Q: A glutamate on a target helix hydrogen-bonds to the backbone of a nanobody's CDR2 loop. The target is Cytochrome C biogenesis protein from the FCB group.

Its sequence is: MVFGAISFMQNNIAYVSAKAAEQTTRTVQVKGSWVKDMKTFYDPNTNTFHFYMMDDQKTILPVVLAGAKPNNFEIANDVVAKGRYEDGAFQASEVLTKCPSKYQSKTGPQASTQQASSSYN

The starting nanobody is: EVQLVESGGGVVQPGGSLRLSCAASGFEFDYGLSAWYRQAAGIERELIASIAPAGGTKYVDSVKGRFTISRDNSENTMYLQMNSLRAEDTGLYYCARAEPFTTRYAYWGQGTLVTVSS

The two are predicted to dock like this:
Amino acid sequence: MVFGAISFMQNNIAYVSAKAAEQTTRTVQVKGSWVKDMKTFYDPNTNTFHFYMMDDQKTILPVVLAGAKPNNFEIANDVVAKGRYEDGAFQASEVLTKCPSKYQSKTGPQASTQQASSSYN
Amino acid sequence: EVQLVESGGGVVQPGGSLRLSCAASGFEFDYGLSAWYRQAAGIERELIASIAPAGGTKYVDSVKGRFTISRDNSENTMYLQMNSLRAEDTGLYYCARAEPFTTRYAYWGQGTLVTVSS
């Protein structure tokens, strides 16, 4: 479709393992889970949120996210970090979270379901 | 307390091999960036090889193909295998550990001397 041509250059960021992410300078995506028993913190001086994630090969990746802790971070099943490895950590511009479906309510408004973001288009 | 202790330095002829070890305590190698540096006389320390939390490695061009950084997490030890050694590789070799999430190397061993001479 025609309008896809402009956003086209942004869209197909490869999913890679944590190890592959450490070995490239390109923007990539890493899928995994947050490592709950390792520390996280927010640095107000740089406006960054720091955490560790584990990819599907059980490999730990330190992540620095621009901005604050993502919504629903602590209850998410999966996270996807988009960015590149530099300066000792995976520098993420974006982290997407996917929450368990059991947090959806049948009887009232419920915002526990993380909707996949298309804002990066 | 973070401690790093290098060993394995010595005198070797050009073309020879040497394996350095860095025994660590107070941290885990897969939680941050670790590296080998070397310092020749009259020169600032230079980064020569690094190993990242997921095991990704990087080398400077002058050692690429000759040196291999590795680690054994069960022994909490990092290694530098040095092959095809040259006189220019002579120097004091340090292992180092960065603050987590950074490339700021804040923790250092005492160094182990490598001399390549005929």

How do they meet?

A: That glutamate is target E22. Elsewhere, binder F101 in CDR3 lies against the target's strands, and CDR1 reaches target M38 and Y52. All structures and binding effects here are a prediction model's presumably sensible guesses, not measurements. Numbering runs sequentially along each chain, without an antibody scheme.

Q: The first trial changes binder A to G at position 54. What happens?

A: A54 touches target A18, K19, E22 and T59, and its backbone bonds to E22. The variant ranks worse, so the start stays. No reliable pose emerges; glycine may sacrifice packing and loosen CDR2.

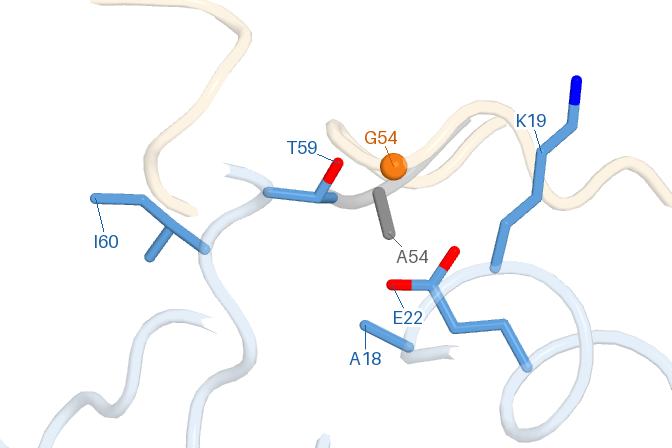
A to G at position 54, overlaid on the earlier pose, with the old side chain gray, the new residue orange and target A18, K19 and E22 blue. Dashes in these pictures mark polar contacts in a single prediction; the text goes by what most predictions agree on, which may be fewer bonds.

Q: What about Y to R at position 31?

A: Y31, in CDR1, rests on target M38 and bonds through its backbone to target Y52. Predicted affinity is far higher, making this the best design so far. Arginine keeps both contacts and also lies against Y52, probably because its long, flexible chain fits that surface better.

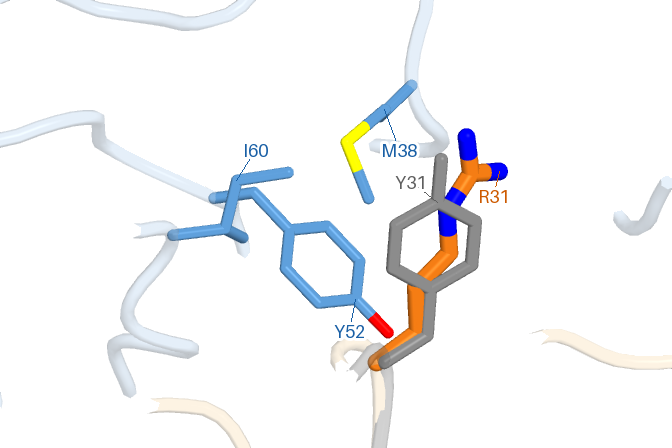
Y to R at position 31, beside target M38, Y52 and I60.

Q: And next door, D to R at position 30?

A: D30 only grazes target I60. Computed binding goes up, and the substitution is carried forward. R30 packs against I60, whose hydrophobic side chain plausibly suits arginine's methylene groups better than a short carboxylate.

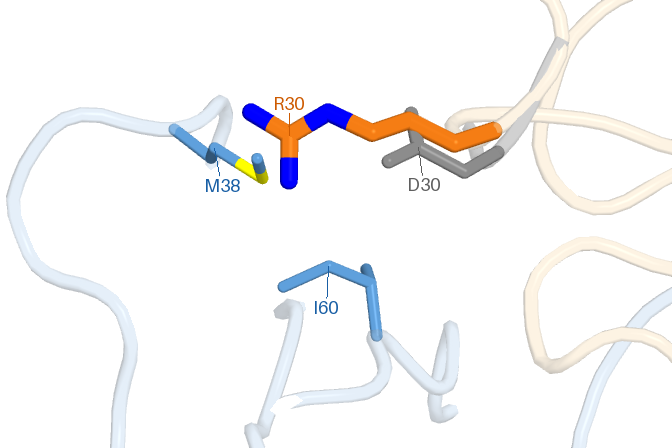
D to R at position 30, near target M38 and I60.

Q: In CDR3, how does T to S at position 102 fare?

A: T102 brushes target D87 and G88. Serine underperforms in silico and is dropped. It makes the same faint contacts, so they do not explain the loss.

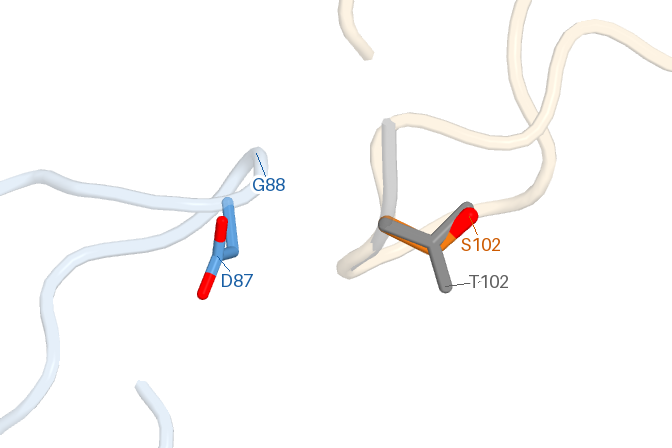
T to S at position 102, with target D87 and G88.

Q: What if G to W at position 55 comes with F to Y at position 101?

A: The G55 backbone bonds to target E22, while F101 nestles among target F41, H50, F51, Y52, P62, V63, V64 and A89. The pair ranks far worse and is set aside. Its pose is uncertain. Tryptophan could crowd CDR2, or tyrosine could bury an unpaired hydroxyl, but their effects cannot be separated.

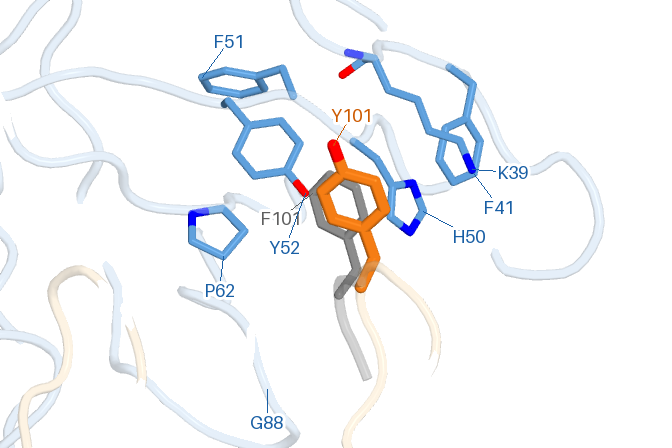
F to Y at position 101, overlaid on the earlier pose among target F41, H50 and Y52.

Q: And A to G at position 54 with F to I at position 101?

A: A54 sits against target A18, K19 and E22, and F101 occupies that largely hydrophobic pocket. Computed binding goes down sharply, so neither is kept. There is no dependable pose. Glycine already carries a cost alone; the larger drop suggests that branched isoleucine also replaces the flat ring poorly.

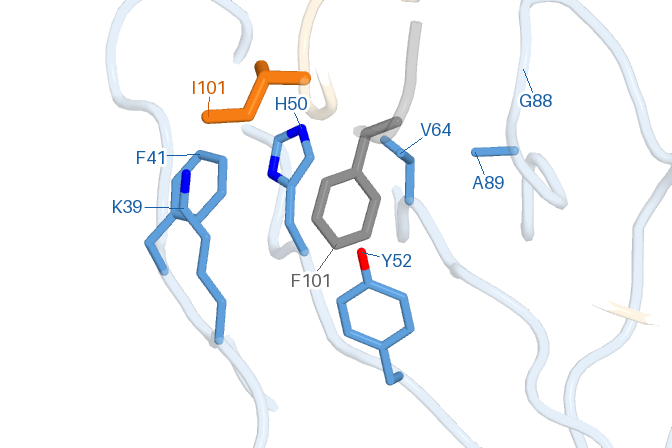
F to I at position 101, overlaid on the earlier pose near target F41, Y52 and V64.

Q: What does T to P at position 102 do?

A: Threonine has just its light contact with target D87 and G88, yet replacing it is predicted to be very damaging, and it stays. The variant cannot be placed confidently. Proline restricts the backbone and removes its amide hydrogen, which may distort CDR3.

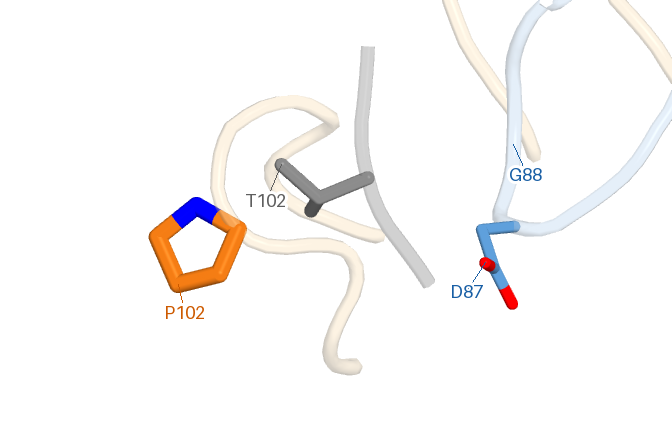
T to P at position 102, overlaid on the earlier pose by target D87 and G88.

Q: How about L to V at position 33 plus G to S at position 56?

A: L33 skims target Y85 and G88; G56 offers a backbone bond to target E22. The pair outperforms in silico and becomes the best design so far. V33 settles against G88. S56 keeps the backbone bond, packs against E22, and adds hydrogen bonds to target E22, Q23 and the K19 backbone. Binder T103 also regains a backbone bond to target D87 seen in the start. A small hydroxyl seems suited to this polar helix, though neither substitution is tested alone.

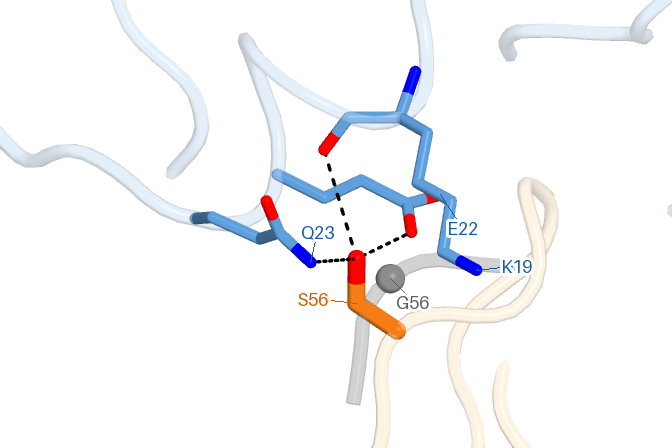
G to S at position 56, beside target K19, E22 and Q23.

Q: What follows from P to F at position 53 with T to Y at position 103?

A: P53 rests on target P62, and T103 both touches and pairs backbones with target D87. Predicted affinity is much lower, and both are discarded. The pose shifts: F53 reaches target Y52, I60 and P62, with a backbone bond to E22, while Y103 only packs against D87. Binder R31 gains target I60 and a salt bridge to target D37 but loses Y52, and binder R30 loses I60. The added bulk may displace CDR1.

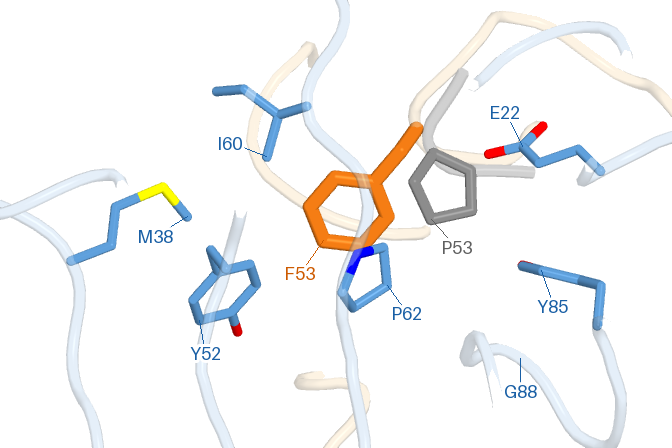
P to F at position 53, among target Y52, I60 and P62.

Q: And G to L at position 55 alone?

A: Glycine bonds through its backbone to target E22. Leucine ranks worse and is not retained. It hardly reaches E22, the bond disappears, and binder S56 stops packing there. The turn may need a backbone shape that glycine adopts most easily.

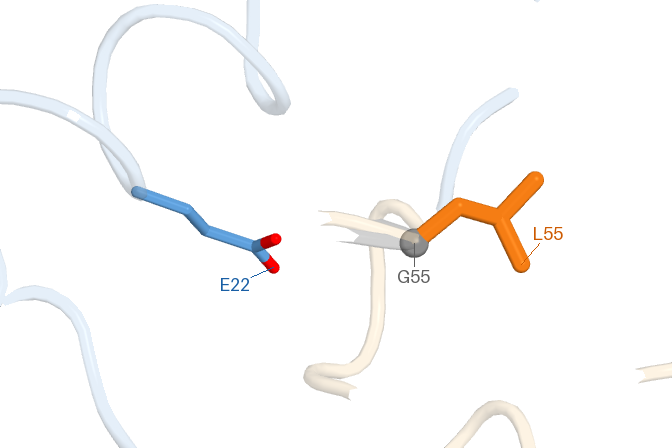
G to L at position 55, next to target E22.

Q: What about T to L at position 102?

A: T102 sits at the fringe of target D87 and G88. Computed binding falls steeply, so threonine remains. No trustworthy pose is available. Since serine, proline and leucine all lose, threonine's small, branched, polar side chain may support the loop's shape.

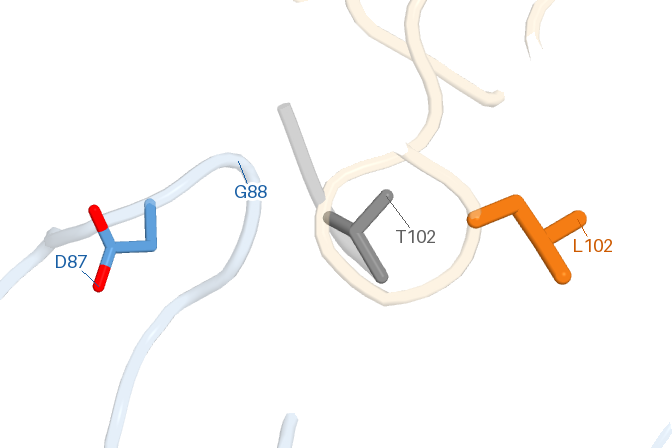
T to L at position 102, overlaid on the earlier pose near target D87 and G88.

Q: How does A to V at position 52 compare?

A: Binder A52 touches target E22. Valine underperforms badly in silico and is rejected. It contacts target Y85 as well as E22, but binder G55 loses its bond to E22 and binder S56 its packing. The extra bulk probably nudges CDR2 out of position.

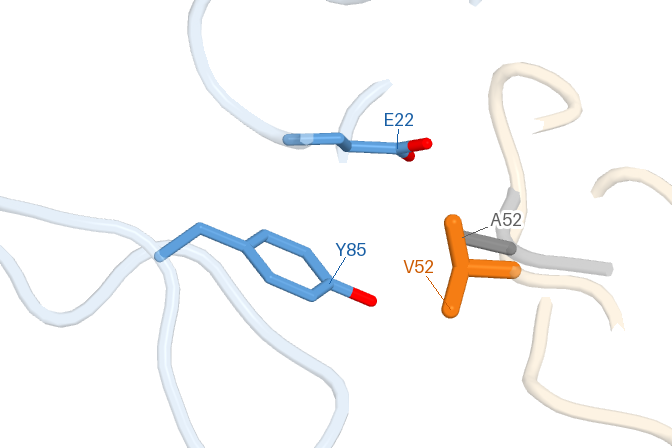
A to V at position 52, with target E22 and Y85.

Q: And P to H at position 53?

A: Proline lies against target P62. Histidine is predicted to be strongly damaging, so proline stays. H53 keeps that contact and adds a backbone bond to target E22, but binder R30 loses target I60 and binder R31 loses target Y52. The phenylalanine variant shares those losses, suggesting that larger rings here unseat CDR1.

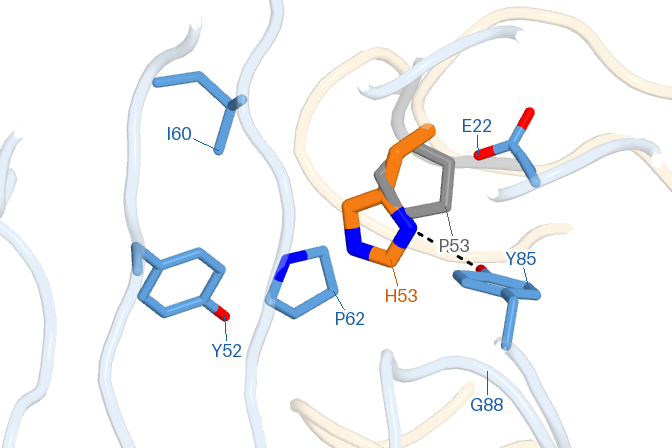
P to H at position 53, near target E22, Y52, I60 and P62.

Q: Suppose A to V at position 52 accompanies A to S at position 54?

A: Both alanines touch target E22; A54 also bonds to it and meets target A18 and K19. This ranks far worse and is not adopted. V52 still touches E22, and S54 bonds to E22 and touches K19. However, binder G55 and S56 lose their backbone bonds to E22, and binder V33 leaves target G88. Valine alone is very costly, so serine's share is unclear.

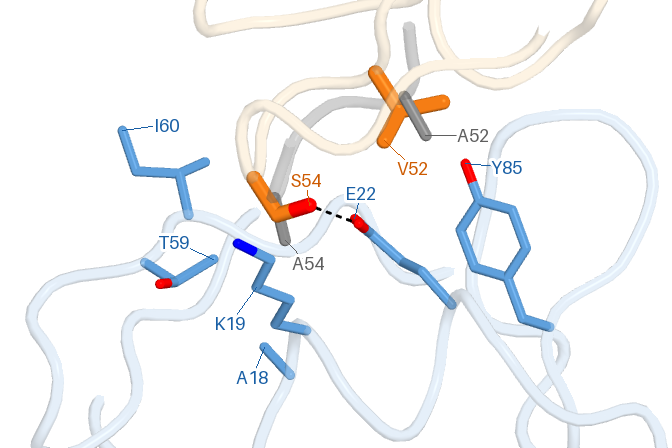
A to V at position 52 and A to S at position 54, by target A18, K19 and E22.

Q: What happens with F to N at position 101?

A: F101 fills the pocket around target F41, Y52 and V64. Predicted affinity is lower, and phenylalanine stays. N101 hydrogen-bonds to target H50 but packs only against target V64 and A89. Binder P53 gains target Y85, and binder T103 trades its backbone pairing with target D87 for another hydrogen bond. These gains may partly offset losing the ring.

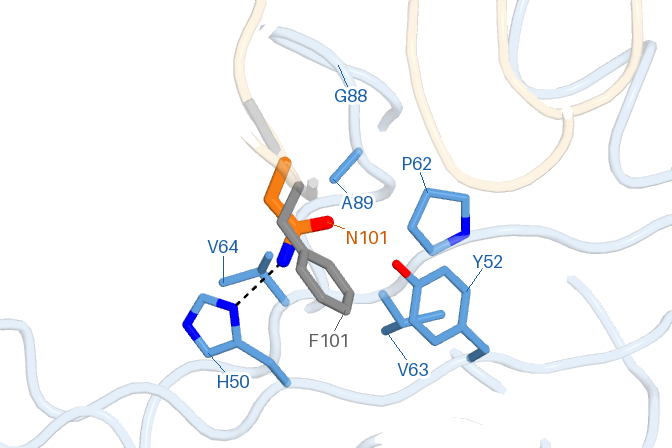
F to N at position 101, among target H50, V64 and A89.

Q: What about R to K at position 30 with F to W at position 101?

A: R30 leans on target I60, and F101 sits in its pocket. The pair is predicted to be tolerated, ranking about level, so the best design so far is unchanged. K30 only grazes I60. W101 retains most pocket contacts, reaches target K39 and bonds to the target F51 backbone, while binder R31 loses its bond to target Y52. Gains and losses may cancel.

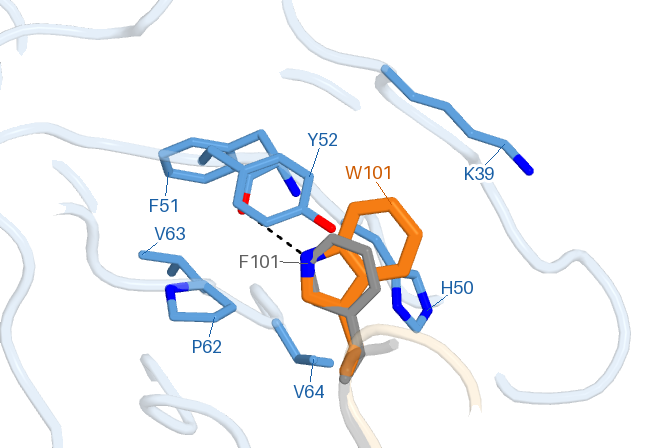
F to W at position 101, with target K39, H50, F51 and Y52.

Q: And F to A at position 101?

A: The ring spans the pocket, including target H50, Y52 and V64. Computed binding goes far down, and alanine is dropped. A101 makes only glancing contacts, and binder T103 loses its backbone bond to target D87. A methyl group presumably can neither fill the space nor compensate with a hydrogen bond as asparagine may.

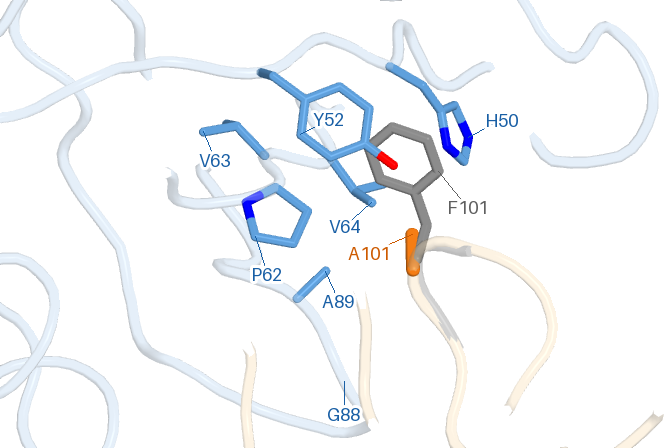
F to A at position 101, near target H50, V64 and A89.

Q: How does R to K at position 31 fare?

A: R31 lies against target M38 and Y52, with a backbone bond to Y52. Predicted affinity is essentially unchanged, and arginine is retained. Lysine makes the same contacts, suggesting that either long, flexible, positive side chain serves.

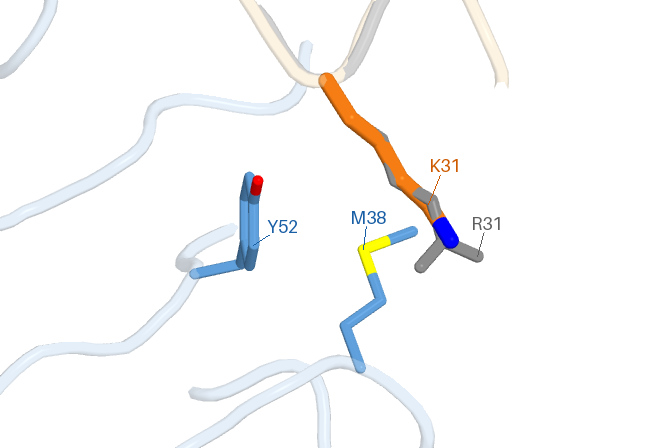
R to K at position 31, beside target M38 and Y52.

Q: And S to R at position 56?

A: S56 hydrogen-bonds to target K19, E22 and Q23. The variant ranks about the same, so serine stays. R56 keeps the backbone bond to E22, bonds to that residue's own backbone and packs against E22 and Q23, while binder A52 loses its E22 contact. New packing may balance the lost bonds.

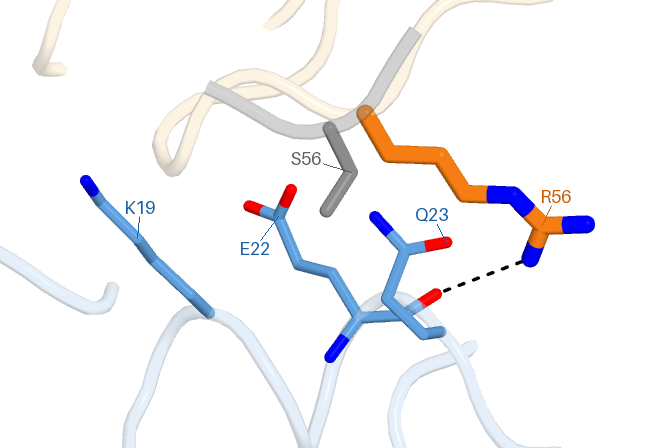
S to R at position 56, with target K19, E22 and Q23.

Q: Which design ranks best overall?

A: The one combining D to R at position 30, Y to R at position 31, L to V at position 33 and G to S at position 56. Its predicted affinity is far higher than the start's, and its interface is modelled with confidence.

Its sequence is: EVQLVESGGGVVQPGGSLRLSCAASGFEFRRGVSAWYRQAAGIERELIASIAPAGSTKYVDSVKGRFTISRDNSENTMYLQMNSLRAEDTGLYYCARAEPFTTRYAYWGQGTLVTVSS

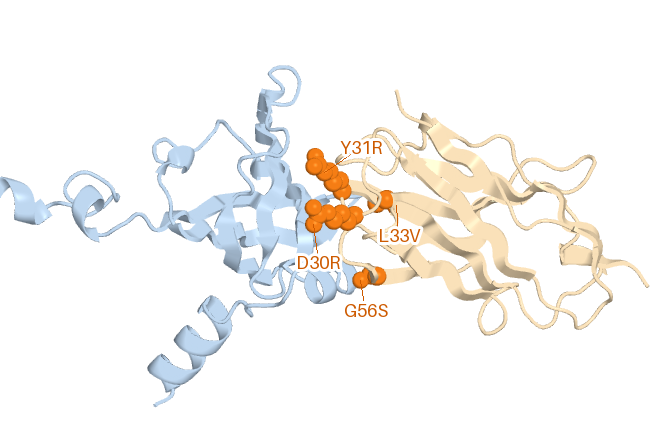
The whole final complex, with the target pale blue, the binder pale orange and side chains that differ from the start as orange spheres.

Q: So what does this target want from a binder?

A: The predictions favor phenylalanine at binder position 101 for the pocket on the strands, with tryptophan tolerated in the one pairing tried. In CDR1 they favor long, positive side chains: arginine at 30 against target I60, and arginine or lysine at 31 against target M38 and Y52. Around target E22 they favor a compact CDR2, with binder A52, P53, A54 and G55, followed by serine or arginine at 56. Valine at 33 is supported only alongside the change at 56.

They disfavor extra bulk at binder positions 52, 53 and 55, glycine at 54, small side chains at 101, and replacing T102, however little it touches the target.